Student: This site on a HEPN domain-containing protein mixes aromatic side chains with charged ones. How can a binder cover the greasy surfaces while giving the charges suitable partners?

The target is: MRVSPICFSLSGRGRLRDGHMARRHADWLAQARRDLKAARDSLADGNYEWCAFQAQQAAEKALKALLRFHHREIHGHTLVRLLKQIEDIGPIPADLPAMARELDRHYIQPRYPNAFAEGYPGEFYDEETATRCLRYAEEILAFVENRIG

The starting minibinder, of 86 residues, is: QRISLAALQYYFENGKIEGYLAAIGVSEEDRPIVLAKFKEIAEKYPDDDDMIDEINDFLIANDLSDIPSAFLEIGARKLRKYLLSQ

Structure prediction before any mutation:
Amino acid sequence: MRVSPICFSLSGRGRLRDGHMARRHADWLAQARRDLKAARDSLADGNYEWCAFQAQQAAEKALKALLRFHHREIHGHTLVRLLKQIEDIGPIPADLPAMARELDRHYIQPRYPNAFAEGYPGEFYDEETATRCLRYAEEILAFVENRIG
Amino acid sequence: QRISLAALQYYFENGKIEGYLAAIGVSEEDRPIVLAKFKEIAEKYPDDDDMIDEINDFLIANDLSDIPSAFLEIGARKLRKYLLSQ
Repeated sequence: MRVSPICFSLSGRGRLRDGHMARRHADWLAQARRDLKAARDSLADGNYEWCAFQAQQAAEKALKALLRFHHREIHGHTLVRLLKQIEDIGPIPADLPAMARELDRHYIQPRYPNAFAEGYPGEFYDEETATRCLRYAEEILAFVENRIG
Repeated sequence: QRISLAALQYYFENGKIEGYLAAIGVSEEDRPIVLAKFKEIAEKYPDDDDMIDEINDFLIANDLSDIPSAFLEIGARKLRKYLLSQ
């Protein structure tokens, strides 16, 4: 059985898509679901920093998909900024901004060898934190899916 | 994924783009093809933000992980330099 994260090839298997002509929101939403699955797998494997990272990535792509669905230009990459842009379209659940802030807080900004040499402290990357990040990303994706229909 | 996030960021921000592509799941067969496309985009879009947007739309359209925004504070100019130094 082949387990491949990527199934495209230019060697005659199919046409490489040049980006974002049609169905751009659908592509971003599909990748959001894929990142969410990766986050669940990371949690199950005890890779808590990856889980938190992939959860934030899933939520970011989901919110971008919603903005693209409504034909909006996307400004910025933090969940908090994306939610503000979505508020211009319509109301959002009251607890989503707090979830977005927490996911943005756990989005890692390591730099170079200092992160290699010392290992990662577990404070923001334990099982409880990773589980919470995953739950918040699931709620944000569900919100987006409900709005797209 | 067995690589740490710090190592992944290091590869991207230091121009080790083949290692980065391997870590996000691009097969050895496809890496030269993806790199050629990145170079084409870098040549076509002189503004760094436009280049990154096009690269990310390409990645997402082909079921690849986009470049995390956290890596772009330092990495976008280095990526262009790598791609065009070829």

Tutor: We can examine that through mutations in the binder. All structures and binding effects here are inferred by computation, not observed.

Student: What does N62→Y do in helix 4?

Tutor: Predicted affinity falls sharply. N62 rests against target F8 and L16 and hydrogen-bonds to the backbone of target R17. Tyrosine may be too large for that arrangement, though the variant has no reliable pose to inspect.

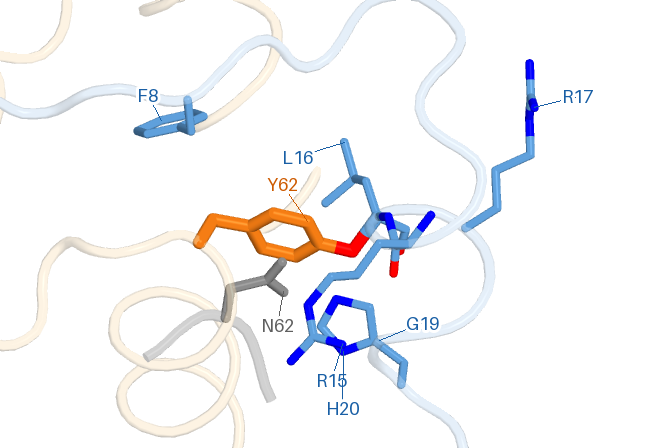
N62→Y near target F8, L16 and R17, with the old side chain gray, the new one orange and target residues blue. Only one of the repeated predictions is pictured each time, with dashes for its possible hydrogen bonds; the text goes by what most predictions agree on, which may be fewer bonds.

Student: And S65→M, in the loop after helix 4?

Tutor: It is a better predicted binder and becomes the current lead. Serine only grazes target Q31, whereas methionine lies against target W50 and F53, whose rings plausibly suit its flexible, nonpolar chain. The binder shifts, bringing its A7 against target A115 and giving up hydrogen bonds to target S11 and Y107.

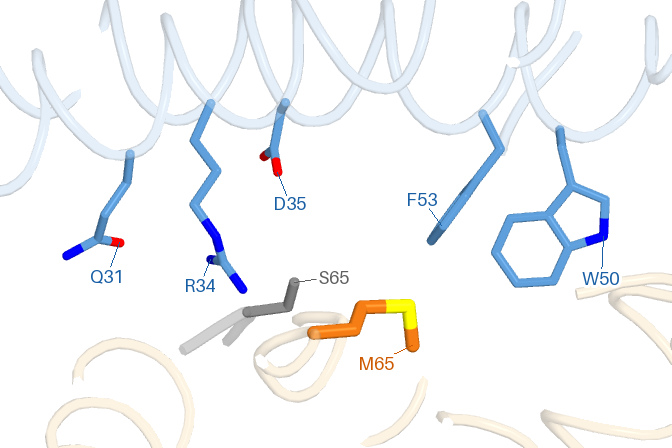
S65→M with target Q31, W50 and F53.

Student: What about P68→F in the same loop?

Tutor: Predicted binding is greatly reduced. Proline sits against target F53, while the phenylalanine variant cannot be placed with confidence. The loop may need proline's compactness or rigidity.

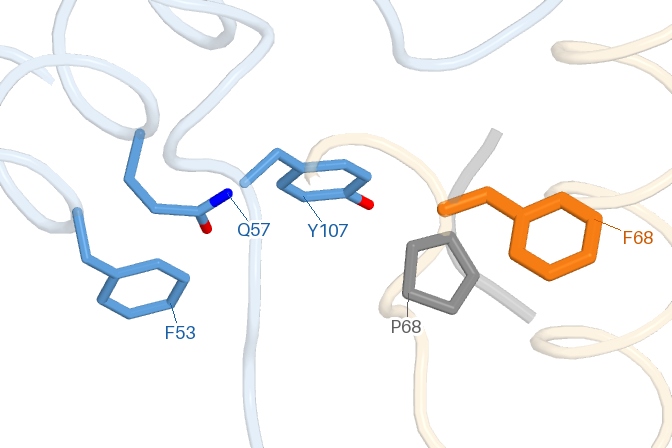
P68→F with target F53, Q57 and Y107.

Student: How does A70→P fare, early in helix 5?

Tutor: The modelled interaction gets stronger, so the current lead now carries M65 and P70. Alanine touches target Y107 and makes a backbone hydrogen bond to it. In a shifted pose, proline keeps the packing without the bond. Its ring may steady the start of the helix, where proline often fits well.

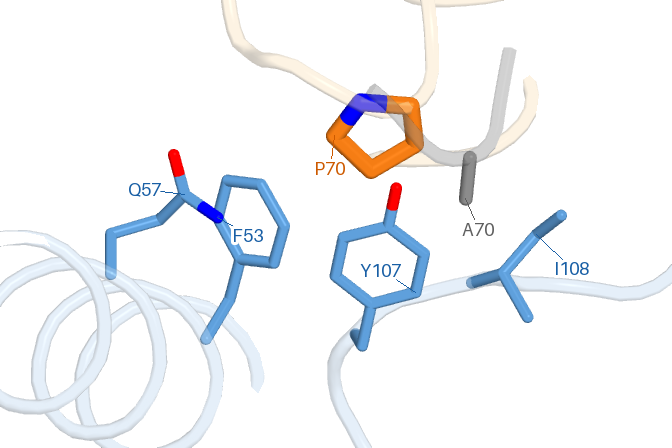
A70→P with target F53, Y107 and I108.

Student: What of S4→E, in the loop before helix 1?

Tutor: Predicted binding is essentially unchanged, and the current lead stays. Serine brushes target E49 and A115, and glutamate only A115, so neither seems to contribute much. The binder's A7 slips off target A115 at no evident cost.

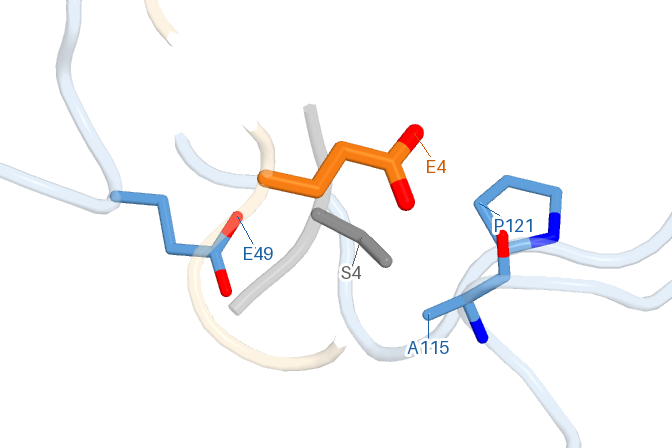
S4→E with target E49 and A115.

Student: And E73→V in helix 5?

Tutor: It is predicted to be highly damaging. E73 forms a salt bridge with target R111, whereas valine, short and uncharged, finds no lasting partner. New contacts with target N47 and G19 in the shifted pose apparently cannot compensate.

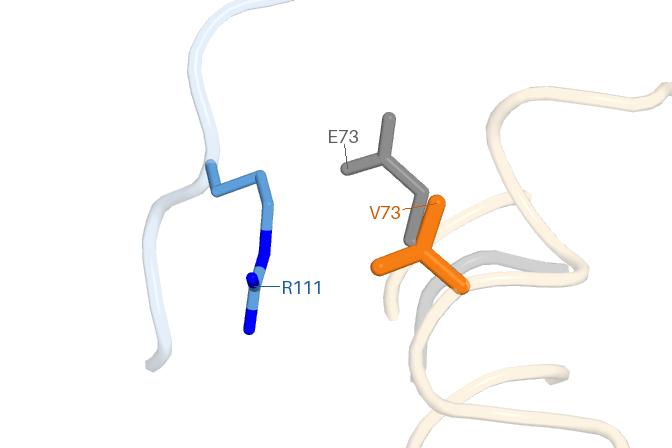
E73→V with target R111, the old binder overlaid on the new pose.

Student: What happens next door with I74→F?

Tutor: Predicted affinity falls. Both side chains lie against target R111, but the binder moves, gaining a salt bridge from its D57 to target R23 and losing the contact with target A115. The ring may fit less well, though the contacts don't settle why.

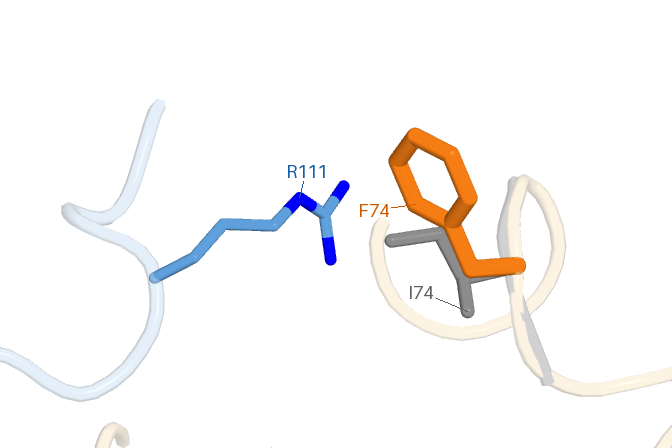
I74→F with target R111, the old binder overlaid on the new pose.

Student: How about L64→Q, in the loop after helix 4?

Tutor: That gives a poorer predicted binder. The backbone of L64 hydrogen-bonds to target R34. With glutamine, that bond goes, leaving faint contact with target I6 and F8, and binder L8 leaves target W50. Nonpolar leucine may help hold the loop in position.

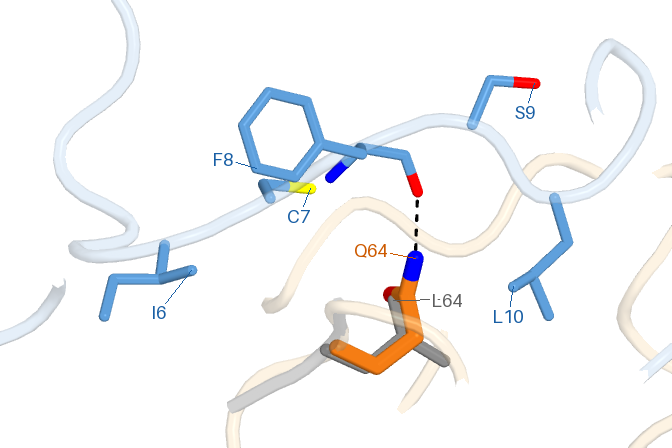
L64→Q with target I6 and F8, the old binder overlaid on the new pose.

Student: What does F58→L do in helix 4?

Tutor: The modelled interaction gets much weaker. F58 nestles against target I6 and F8, while leucine meets target L16 in a shifted pose. Being nonpolar is apparently insufficient here, and the broad ring probably matters.

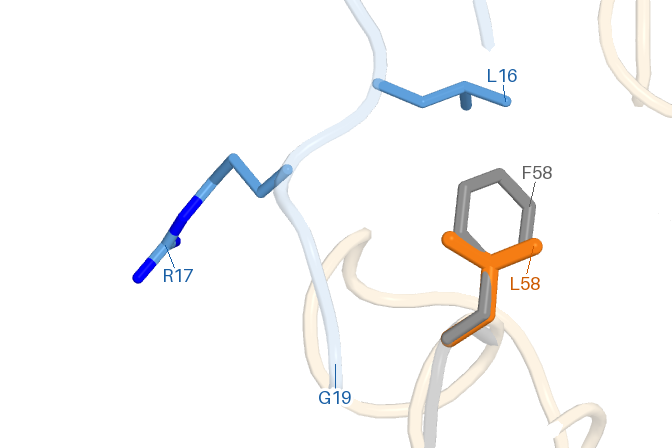
F58→L with target L16, R17 and G19, the old binder overlaid on the new pose.

Student: And A61→R in that helix?

Tutor: Predicted binding drops steeply. A61 has no consistent target contact in the current lead, and the arginine variant has no trustworthy pose. There may be too little room for a long side chain.

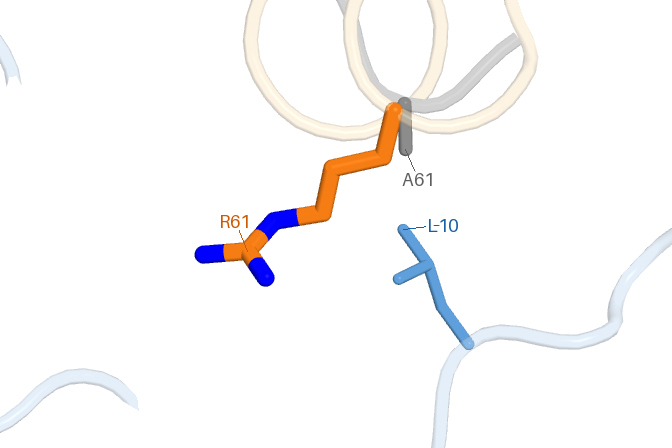
A61→R with target L10, the variant overlaid on the earlier pose.

Student: What about A6→W in helix 1?

Tutor: This is a far poorer predicted binder. Alanine lightly touches target E49 and A115, and tryptophan merely skims target Y112. Binder A7 and Y10 lose their hold on target A115 and F116, suggesting that the bulky ring displaces the helix.

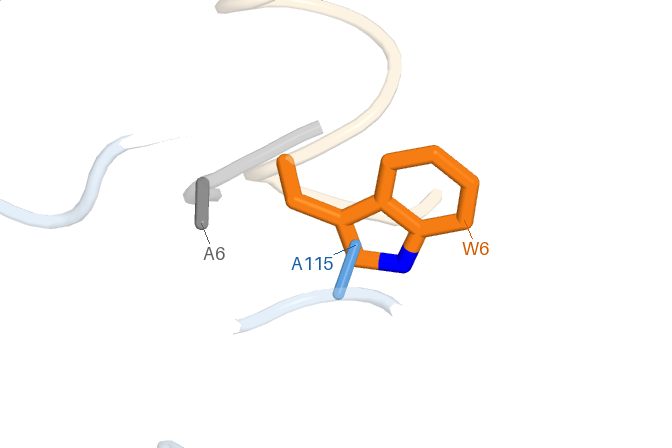
A6→W with target A115.

Student: How does A61→F compare with the current lead?

Tutor: Predicted affinity falls a long way. Alanine has no regular target partner to lose, yet phenylalanine, like arginine, leaves the pose uncertain. Since the two differ so much chemically, size is the likely shared problem.

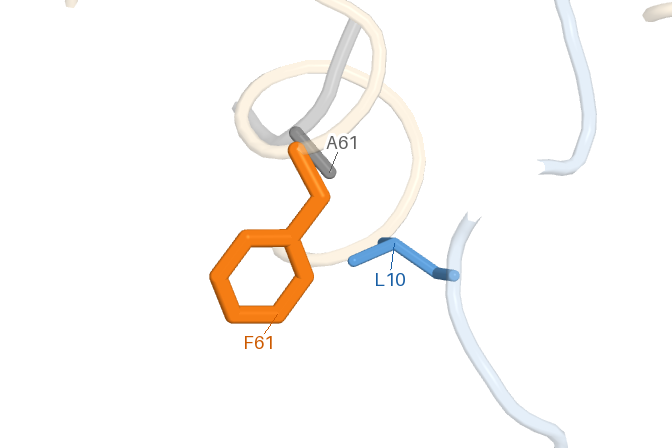
A61→F with target L10, the variant overlaid on the earlier pose.

Student: And L59→Y, also in helix 4?

Tutor: The mutation is predicted to be severely damaging. L59 makes no persistent target contact, and tyrosine yields no dependable pose. Interface contacts don't explain this; the binder's own packing may be disturbed.

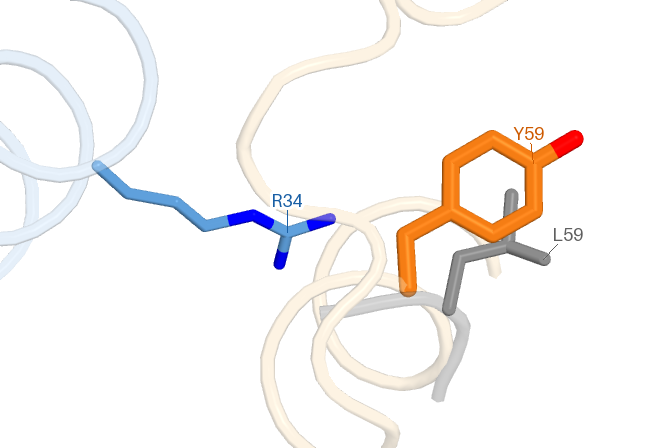
L59→Y with target R34, the variant overlaid on the earlier pose.

Student: What does I74→E do in helix 5?

Tutor: Predicted binding is strongly reduced. Although glutamate could in principle pair with target R111, it makes no stable contact where isoleucine packed. Binder E13 also loses its salt bridge to that arginine, and helix 1 loses contacts with target W50 and A115. The position seems to need nonpolar packing.

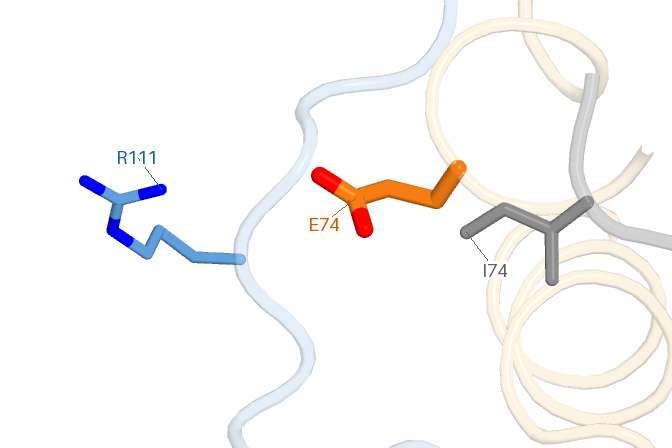
I74→E with target R111.

Student: And I74→V?

Tutor: The modelled interaction gets weaker. Valine, one carbon smaller, gives up target R111 and only brushes target P110. Binder E73 loses its salt bridge too, although binder S69 gains a backbone hydrogen bond to target Q57. Taken together, the variants here suggest that isoleucine's size and shape matter alongside its greasiness.

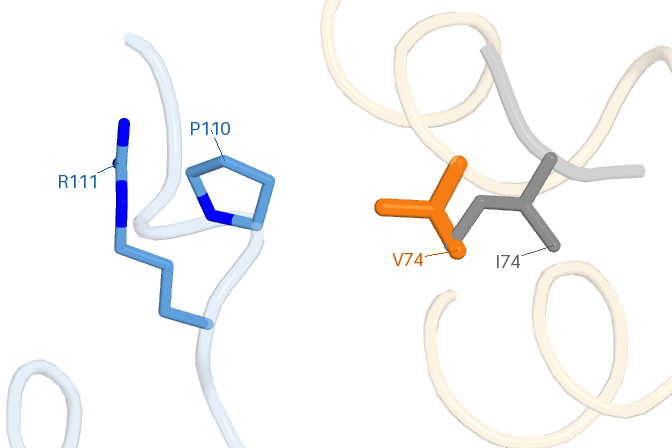
I74→V with target P110 and R111.

Student: What about N56→W in helix 4?

Tutor: Predicted affinity drops markedly. Asparagine makes only glancing contact with target R23, and the tryptophan design has no convincing pose. Crowding is possible, but that is a guess.

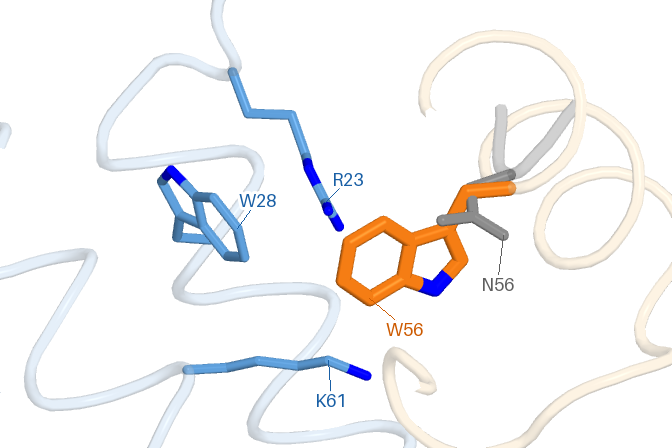
N56→W with target R23, W28 and K61, the variant overlaid on the earlier pose.

Student: How does S69→L fare at the start of helix 5?

Tutor: It is a much poorer predicted binder. Serine hydrogen-bonds to target E60 and rests against target H77. Leucine is larger and has no hydroxyl for that bond, and its pose remains unresolved.

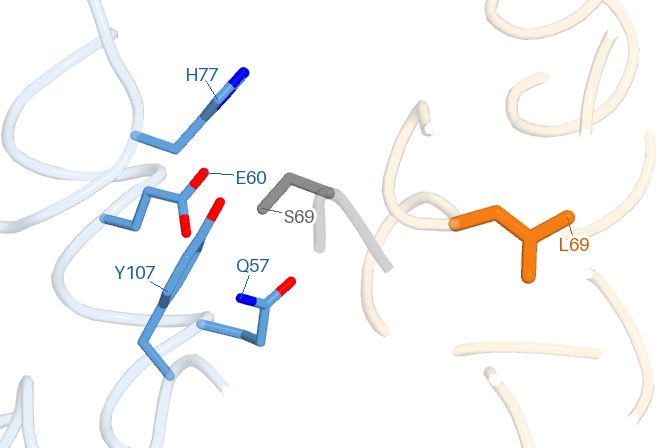
S69→L with target E60 and H77, the variant overlaid on the earlier pose.

Student: And S69→P?

Tutor: Predicted binding is heavily reduced. Proline still touches target H77 as the binder shifts, but the bond to target E60 disappears. Both replacements remove the hydroxyl, which points to a need for a hydrogen-bond donor.

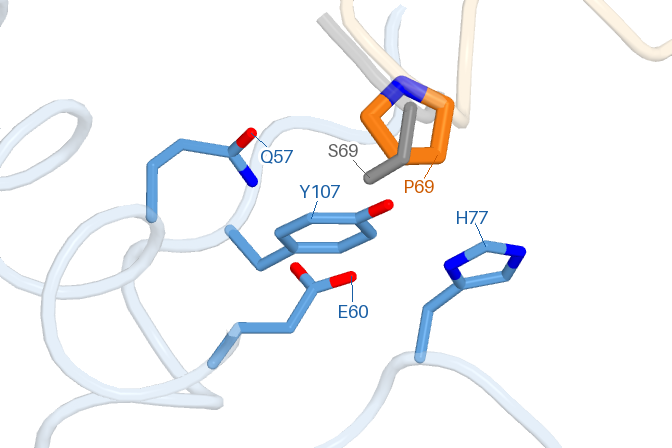
S69→P with target E60 and H77.

Student: What does D50→L do in helix 4?

Tutor: The modelled interaction gets far weaker. Aspartate forms a salt bridge with target R17, while leucine finds no steady partner. The shifted binder gains contacts with target W28 and R34, but its L8 and M65 both leave target W50. The charge pair may help anchor the whole pose.

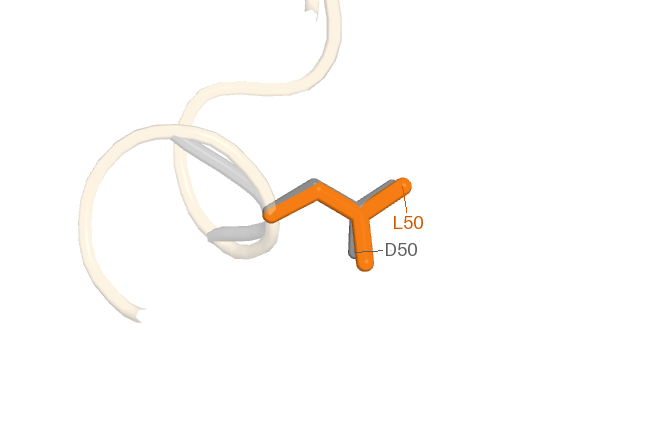
D50→L, with the old binder overlaid on the new pose and no target residue close enough to draw.

Student: Which design is best overall?

Tutor: The one carrying S65→M and A70→P. It is a far better predicted binder than the start, with a confidently modelled interface.

Its sequence is: QRISLAALQYYFENGKIEGYLAAIGVSEEDRPIVLAKFKEIAEKYPDDDDMIDEINDFLIANDLMDIPSPFLEIGARKLRKYLLSQ

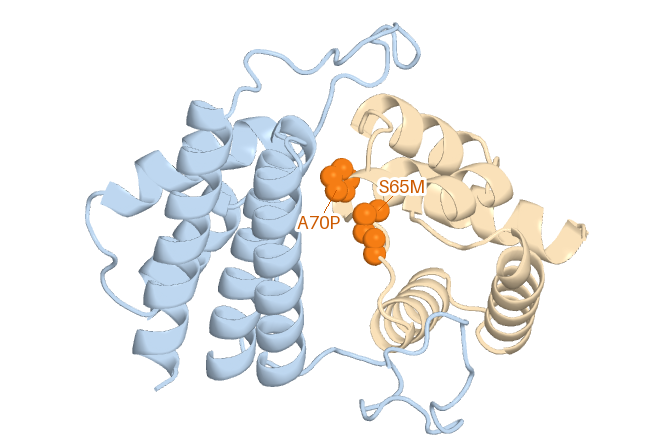
The final complex, with the target pale blue, the binder pale orange and the side chains at M65 and P70 as orange spheres.

Student: So what does this target want from a binder?

Tutor: The predictions favor well-fitted nonpolar side chains on its aromatic surfaces: binder M65 and L8 on target W50, P68 on target F53, P70 on target Y107, and F58 on target I6 and F8. Binder L5 and Y10 also cover target aromatics, though their importance is untested.

For the charges, they favor acidic binder residues, D50 facing target R17 and E13 and E73 facing target R111, with isoleucine at binder position 74 packed alongside. Binder S69 offers a hydroxyl to target E60, N62 bonds to the target backbone, and L64 appears to position the loop.

They argue against swapping those polar partners for greasy residues, putting a charge at binder position 74, or adding bulk at binder positions 6, 56, 59, 61 and 68. Little contact with the target does not mean there is room for a larger side chain.